# Side-chain swaps in a minibinder against a nucleotidyl transferase domain

The target is a polymerase nucleotidyl transferase domain-containing protein from Actinomycetota.

Target sequence: MSFDHIDHAKLREICLRYGVAGLAVFGSVARNEDTPSSDIDLIYELSPGVELGWEIEDLAHELAEFFGRPVDLVSKRALHPLLREDVLTESKPVYAA

Starting binder: MSNKEKLKEFFKKNPSVKKFIRLLLNMVGDGGNPKKIYEIIKERLKEESKEMAEIFVKLVGDIENKSEEEQKEALLLFYWEVFLQ

All structures and binding changes here are computed predictions, not measurements.

## N26→Y/W80→Y

Weaker or stronger: the binder with N26→Y/W80→Y?

Prediction: Much weaker. In the starting binder, N26 on helix 2 hydrogen-bonds to the target backbone at L73 and S75, while W80 on helix 5 rests against target L83 and V87. The variant cannot be placed reliably. Tyrosine may be unable to replace the small amide's bonds, though either swap could be responsible.

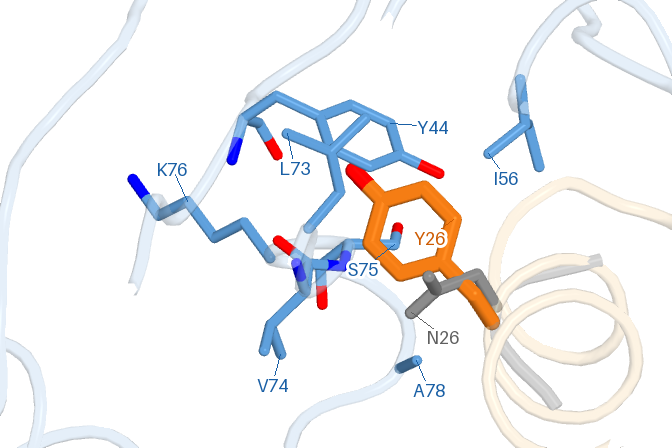
N26→Y overlaid on the earlier pose, with the old side chain gray, the new one orange and target residues, including L73 and S75, blue. Throughout, dashed lines are the polar contacts of just the one model drawn; only those that persist from model to model count as bonds in the text.

## F20→R/L84→F

Would you expect F20→R/L84→F to help this binder engage the target?

Prediction: Yes, it should help greatly. On helix 2, R20 keeps phenylalanine's contact with target W54 and adds a salt bridge to target E57. On helix 5, F84 reaches target F26, V74 and L79, where leucine meets only V74. Charge pairing and fuller hydrophobic packing may both contribute. This variant becomes the running best.

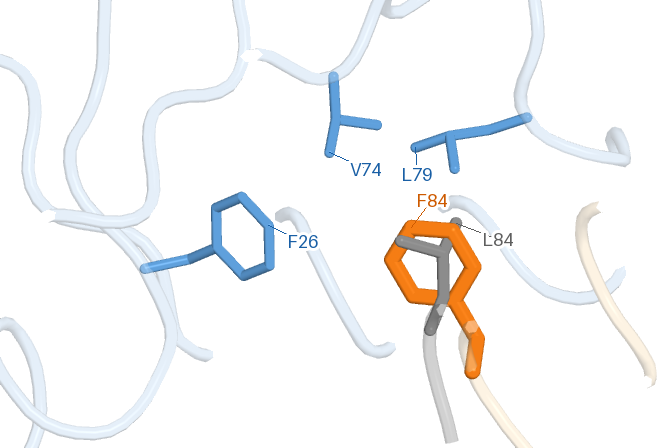
L84→F beside target F26, V74 and L79.

## L76→F/Y79→F

If we introduce L76→F/Y79→F, should we expect the binder to improve?

Prediction: No, expect a steep decline. Both original helix 5 residues lie against target A78. A ring at 76 might crowd that spot, or the hydroxyl at 79 might matter, but there is no dependable bound structure to settle it.

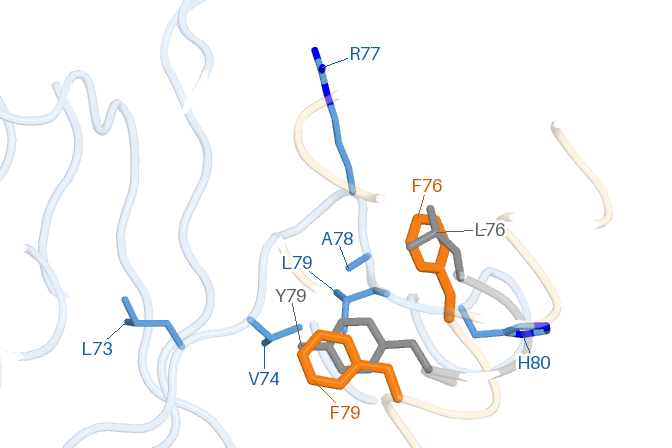
L76→F/Y79→F near target R77, A78 and H80.

## N26→D/G31→E

What does N26→D/G31→E do to the binder's affinity for the target?

Prediction: Lowers it sharply, leaving the binding mode uncertain. Aspartate matches N26 in size but lacks its ability to donate a hydrogen bond to the target backbone. The binder's loop residue G31 grazes target E51, so glutamate there could also bring repulsion.

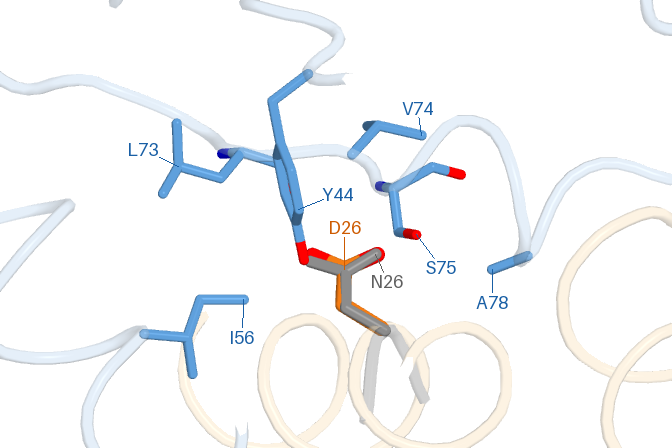
N26→D overlaid on the earlier pose, near target L73, V74 and S75.

## K19→R/R20→D

Is the binder weaker or stronger with K19→R/R20→D?

Prediction: Much weaker. On helix 2, position 19 trades a hydrogen bond to the target's V71 backbone for a salt bridge to target E57. D20 loses arginine's contacts with target W54 and E57, and binder D30 lets go of target L52. The relocated salt bridge apparently cannot cover these losses.

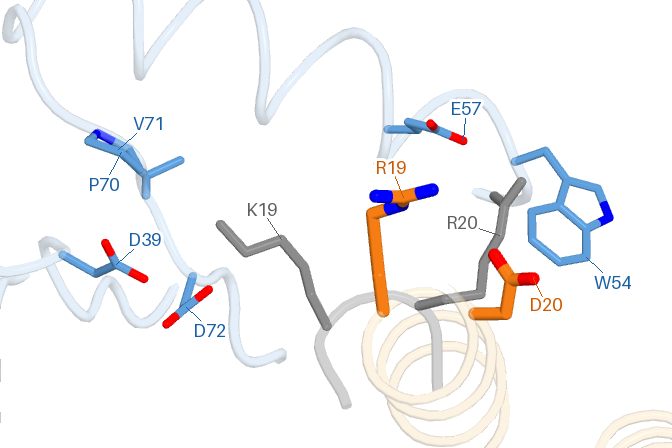
K19→R/R20→D with target W54, E57 and V71.

## N26→I/D30→E

Should N26→I/D30→E help the binder engage the target?

Prediction: No, it should hinder engagement badly. D30, in the loop after helix 2, hydrogen-bonds to target Y44, S75 and the L52 backbone. Longer glutamate may strain that network, while isoleucine's side chain cannot form the hydrogen bonds of N26. No trustworthy pose emerges to confirm either idea.

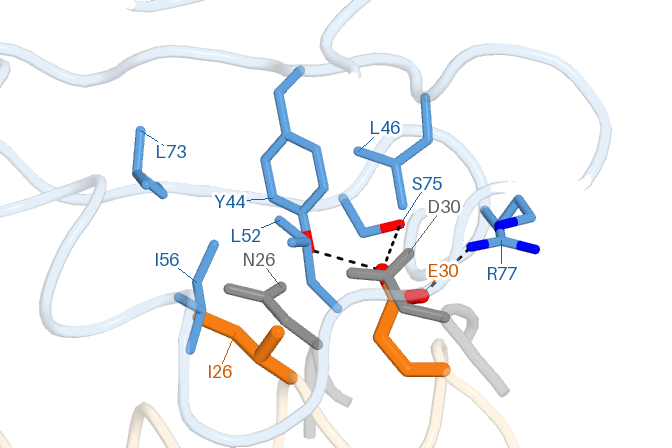
N26→I/D30→E among target Y44, L52, L73 and S75.

## L76→Y/F84→L

Should we expect an improvement from L76→Y/F84→L?

Prediction: No, expect a large decline. Y76 keeps leucine's contact with target A78, adds target H80 and hydrogen-bonds to the target's R77 backbone. L84 retains target V74 but gives up target F26 and L79. Losing the ring at 84 plausibly outweighs the contacts gained at 76 and elsewhere, though tyrosine could carry its own cost.

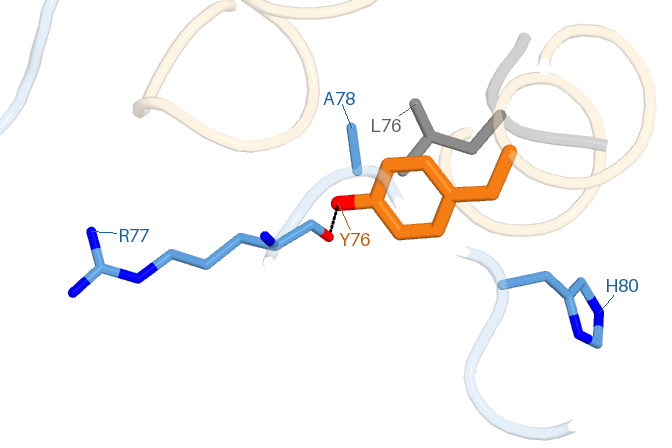
L76→Y beside target R77, A78 and H80.

## N26→M/Y79→W

How does N26→M/Y79→W affect affinity?

Prediction: It falls steeply, and no clear docking arrangement remains. Methionine lacks the amide with which N26 holds the target strand, and tryptophan may be too bulky where Y79 meets target A78. The two effects cannot be separated.

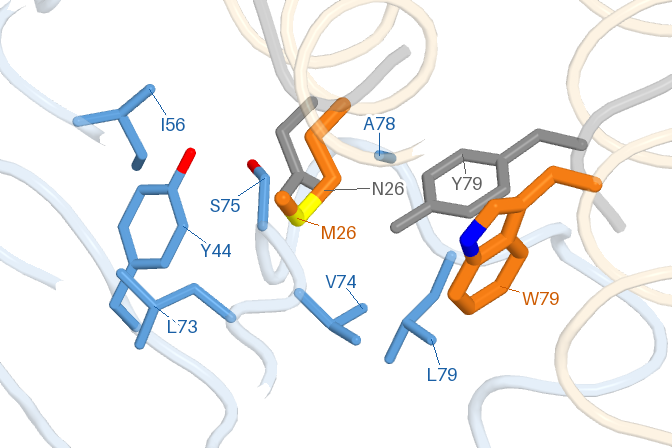
N26→M/Y79→W near target L73, S75 and A78.

## M27→L/D30→E

Weaker or stronger: the binder with M27→L/D30→E?

Prediction: Much weaker. On helix 2, M27 touches target G53 and W54, whereas L27 here keeps only G53. E30 preserves the hydrogen bonds to target Y44 and S75 and gains a salt bridge to target R77, but loses its packing and backbone bond with target L52. The new charge pair seems a poor trade for that close fit.

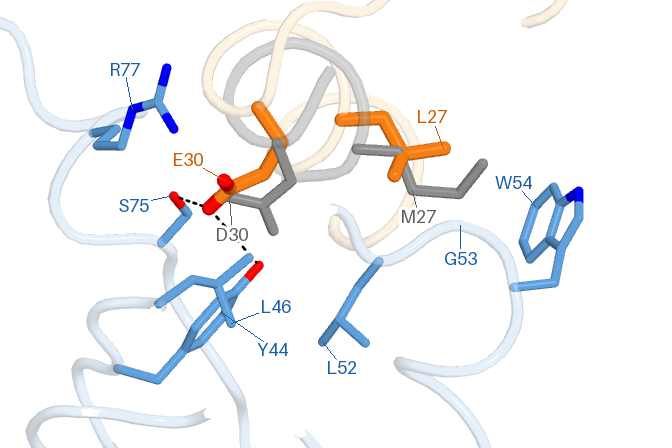
M27→L/D30→E with target L52, G53, W54 and R77.

## K19→Y/Y79→V

Would you expect K19→Y/Y79→V to aid engagement?

Prediction: No, it should hinder it severely. K19 hydrogen-bonds to the target's V71 backbone, and tyrosine removes a positive charge beside target D72. Valine may be too short to reach target A78 as Y79 does. Both explanations are tentative because the variant's placement is unresolved.

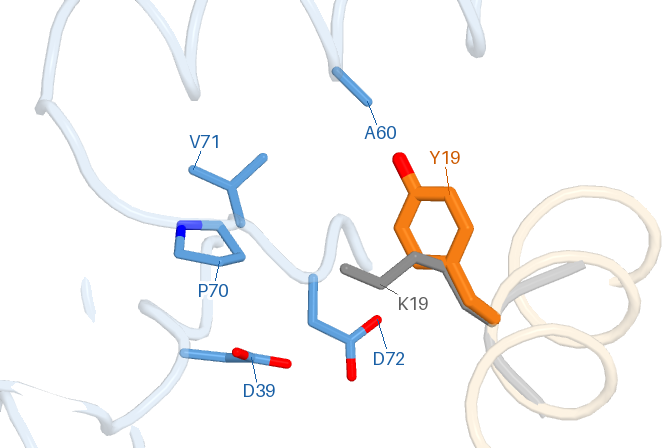
K19→Y near target D39, V71 and D72.

## L23→F/D30→T

If we introduce L23→F/D30→T, should the binder improve?

Prediction: No, expect a major decline, with no convincing bound pose. L23 on helix 2 fits against target I56 and E57, where a rigid ring may be hard to accommodate. Threonine removes the D30 carboxylate that bonds to target Y44 and S75.

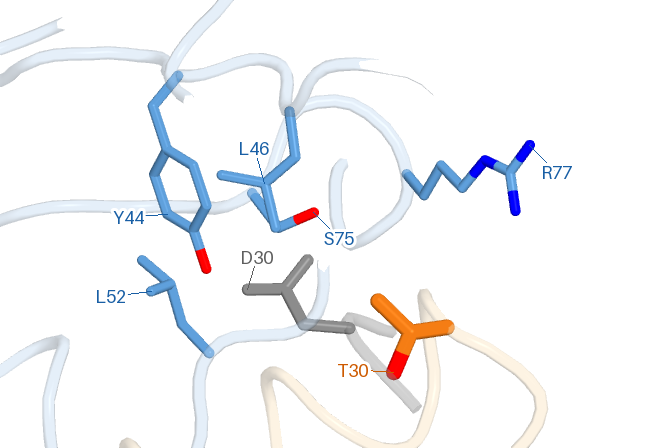
D30→T beside target Y44, L52 and S75.

## N26→I/I41→V

What does N26→I/I41→V do to affinity?

Prediction: Lowers it greatly, and the complex is poorly defined. I41 on helix 3 has no lasting contact with the target, so losing the hydrogen bonds of N26 is the likelier cause. An effect of valine on the binder's own fold remains possible.

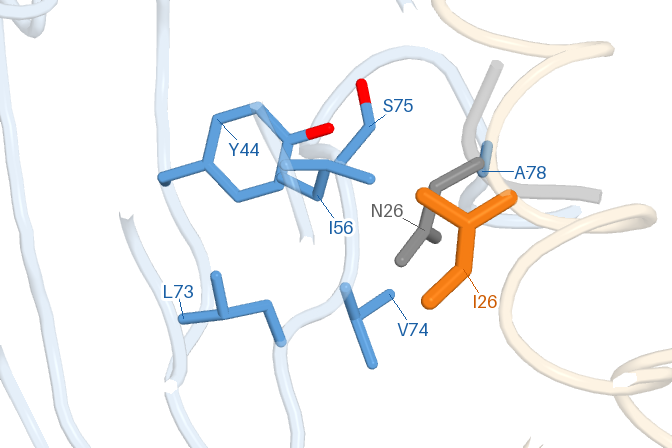
N26→I near target I56, L73 and S75.

## I40→W/W80→F

Does I40→W/W80→F make binding weaker or stronger?

Prediction: Stronger. On helix 3, I40 makes no persistent contact, but the larger W40 reaches target W54. F80 lies against target H80, L82 and L83, where tryptophan in the running best meets only L83. The extra packing at both sites appears to outweigh losses elsewhere, including the hold of binder D30 on target L52. Both swaps join the running best.

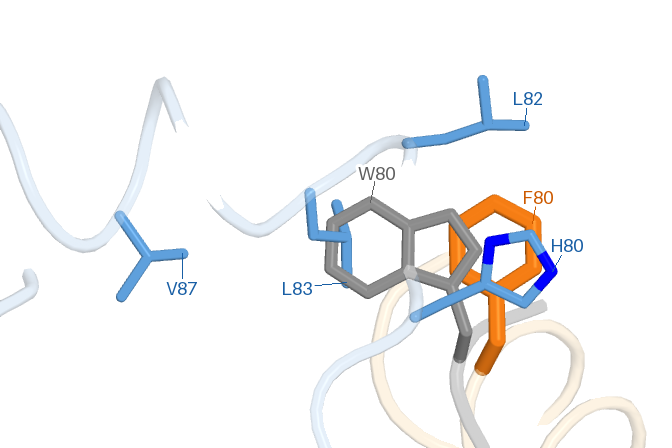
W80→F with target H80, L82, L83 and V87.

## K19→V/L76→K

Would K19→V/L76→K help this binder engage the target?

Prediction: No, it should hinder engagement considerably. V19 loses lysine's bond to the target's V71 backbone. K76 keeps target A78 and adds contacts with target R77 and H80, but places its positive charge near target R84. Binder F80 also slips off target H80 and L82. Repulsion and lost contacts may both count.

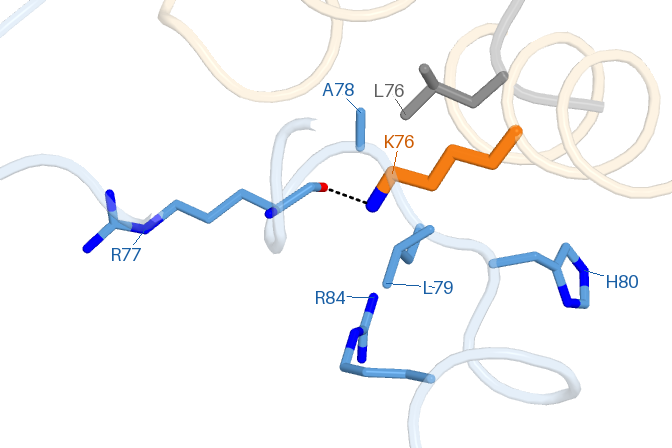
L76→K near target R77, A78, H80 and R84.

## M27→L/Y79→F

Should we expect M27→L/Y79→F to improve the binder?

Prediction: Yes, improvement expected. L27 keeps methionine's contacts with target G53 and W54 and adds the hydrophobic target residues L52 and I56. F79 still meets target A78 without the hydroxyl. Elsewhere, binder R22 gains a salt bridge to target D41, and binder L23 reaches target A60. Both swaps enter the running best.

Each also appears in an earlier, much poorer variant. Their partners there, D30→E and L76→F, may explain those results, although the surrounding design has changed too.

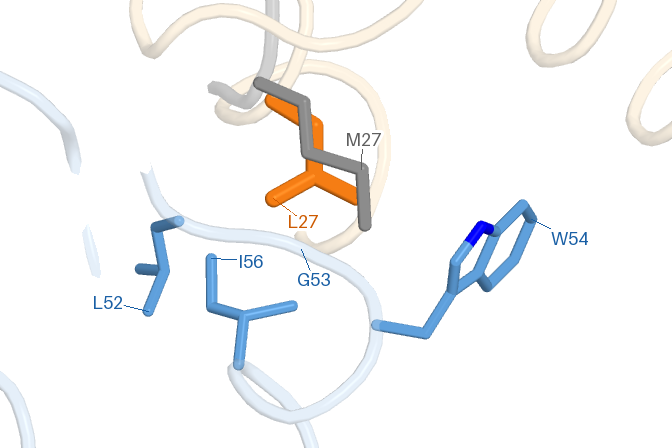
M27→L among target L52, G53, W54 and I56.

## N26→H/F79→L

What happens to affinity with N26→H/F79→L?

Prediction: It drops sharply, with no reliable model of the complex. Histidine can form hydrogen bonds, but its ring probably cannot match the geometry of N26 against the target strand. Leucine may also cover target A78 less well than F79.

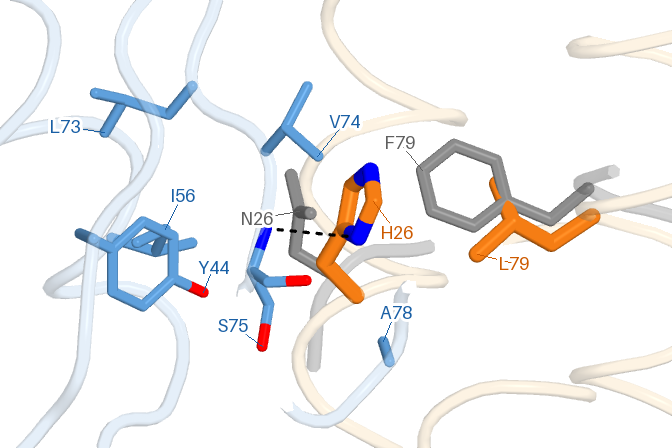
N26→H/F79→L near target L73, S75 and A78.

## K19→R/L23→S

Weaker or stronger: the binder with K19→R/L23→S?

Prediction: Much weaker. In the running best, K19 forms salt bridges with target D39 and D72 and bonds to the target's V71 backbone. R19 holds none of these despite its charge. L23 spans target I56, E57, A60 and L73, while small, polar serine keeps only E57. Binder R22 and L27 lose contacts too, suggesting a wider loosening along helix 2.

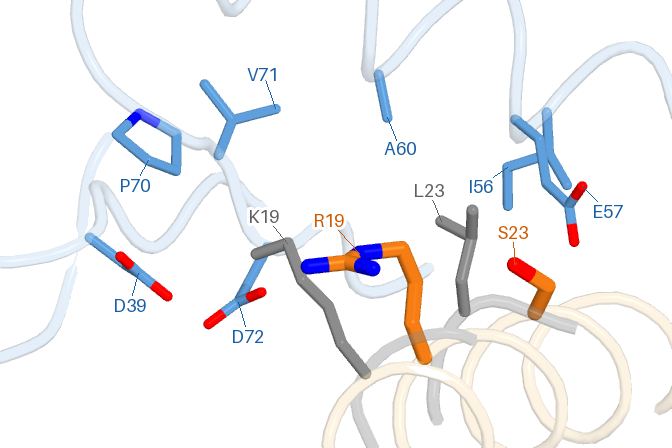
K19→R/L23→S with target D39, I56, E57, A60 and D72.

## N26→W/L27→H

Would you expect N26→W/L27→H to help engagement?

Prediction: No, it should hinder it greatly. Tryptophan is probably too large for the place of N26 against the target backbone, and histidine brings polarity where L27 covers target L52, G53, W54 and I56. The variant has no well-defined pose to show which matters more.

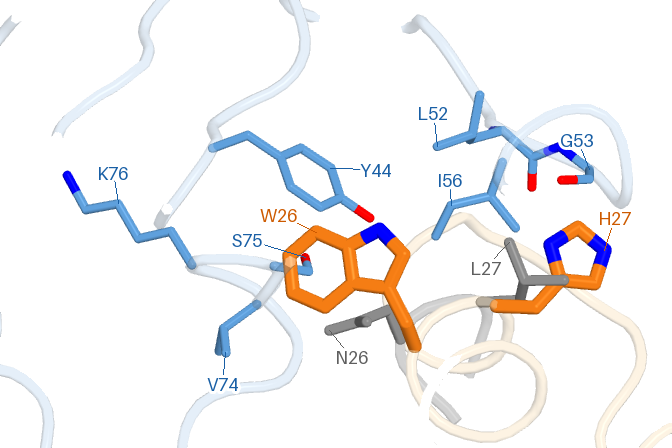
N26→W/L27→H overlaid on the earlier pose, near target L52, I56 and S75.

## G29→P/F80→L

If we introduce G29→P/F80→L, should we expect a better binder?

Prediction: No, expect a large decline. P29 rests on target R77 and A78, which glycine only brushes, but proline may distort the end of helix 2. L80 merely skims target H80 and L83 and loses target L82, suggesting that this patch suits the broader ring of F80.

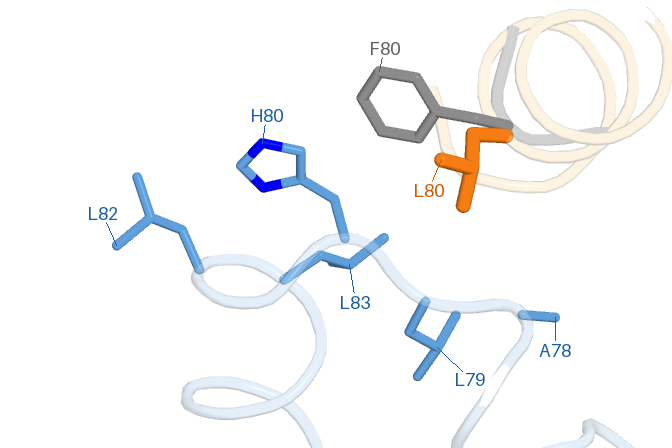
F80→L beside target H80, L82 and L83.

## The resulting design

The overall best carries F20→R/M27→L/I40→W/Y79→F/W80→F/L84→F. It is predicted to bind far better than the starting binder, with a confidently modelled interface.

Final sequence: MSNKEKLKEFFKKNPSVKKRIRLLLNLVGDGGNPKKIYEWIKERLKEESKEMAEIFVKLVGDIENKSEEEQKEALLLFFFEVFFQ

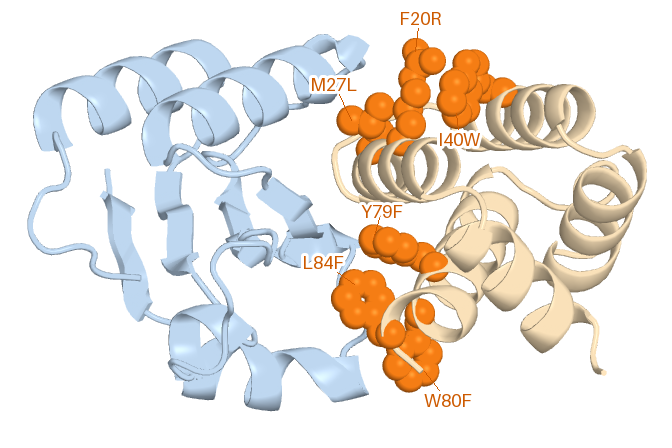
The final complex, with the target pale blue, the binder pale orange and side chains that differ from the start as orange spheres.

## What does this target want from a binder?

The predictions favor a precise polar center flanked by hydrophobic packing. Because swaps come in pairs, the preference at each position is an inference.

At the center, they favor asparagine at binder position 26, bonding to the target backbone at L73 and S75. Every variant that replaces it fares far worse. They also favor aspartate at 30, facing target Y44 and S75, over glutamate or threonine.

Along helix 2, the favored K19, R20 and R22 meet the target's acidic D39, D41, E57 and D72. Leucines at 23, 24 and 27 cover the surface around target W54 and I56, joined by tryptophan at 40. On helix 5, leucine at 76 and phenylalanines at 79, 80 and 84 suit the largely hydrophobic patch from target V74 to L83.

The predictions argue against replacing lysine at 19, even with arginine, placing an acid at 20, or putting a ring or positive charge at 76. They also disfavor serine or phenylalanine at 23 and leucine at 80 or 84. A new salt bridge or hydrogen bond is no guarantee of improvement when existing contacts are lost alongside it.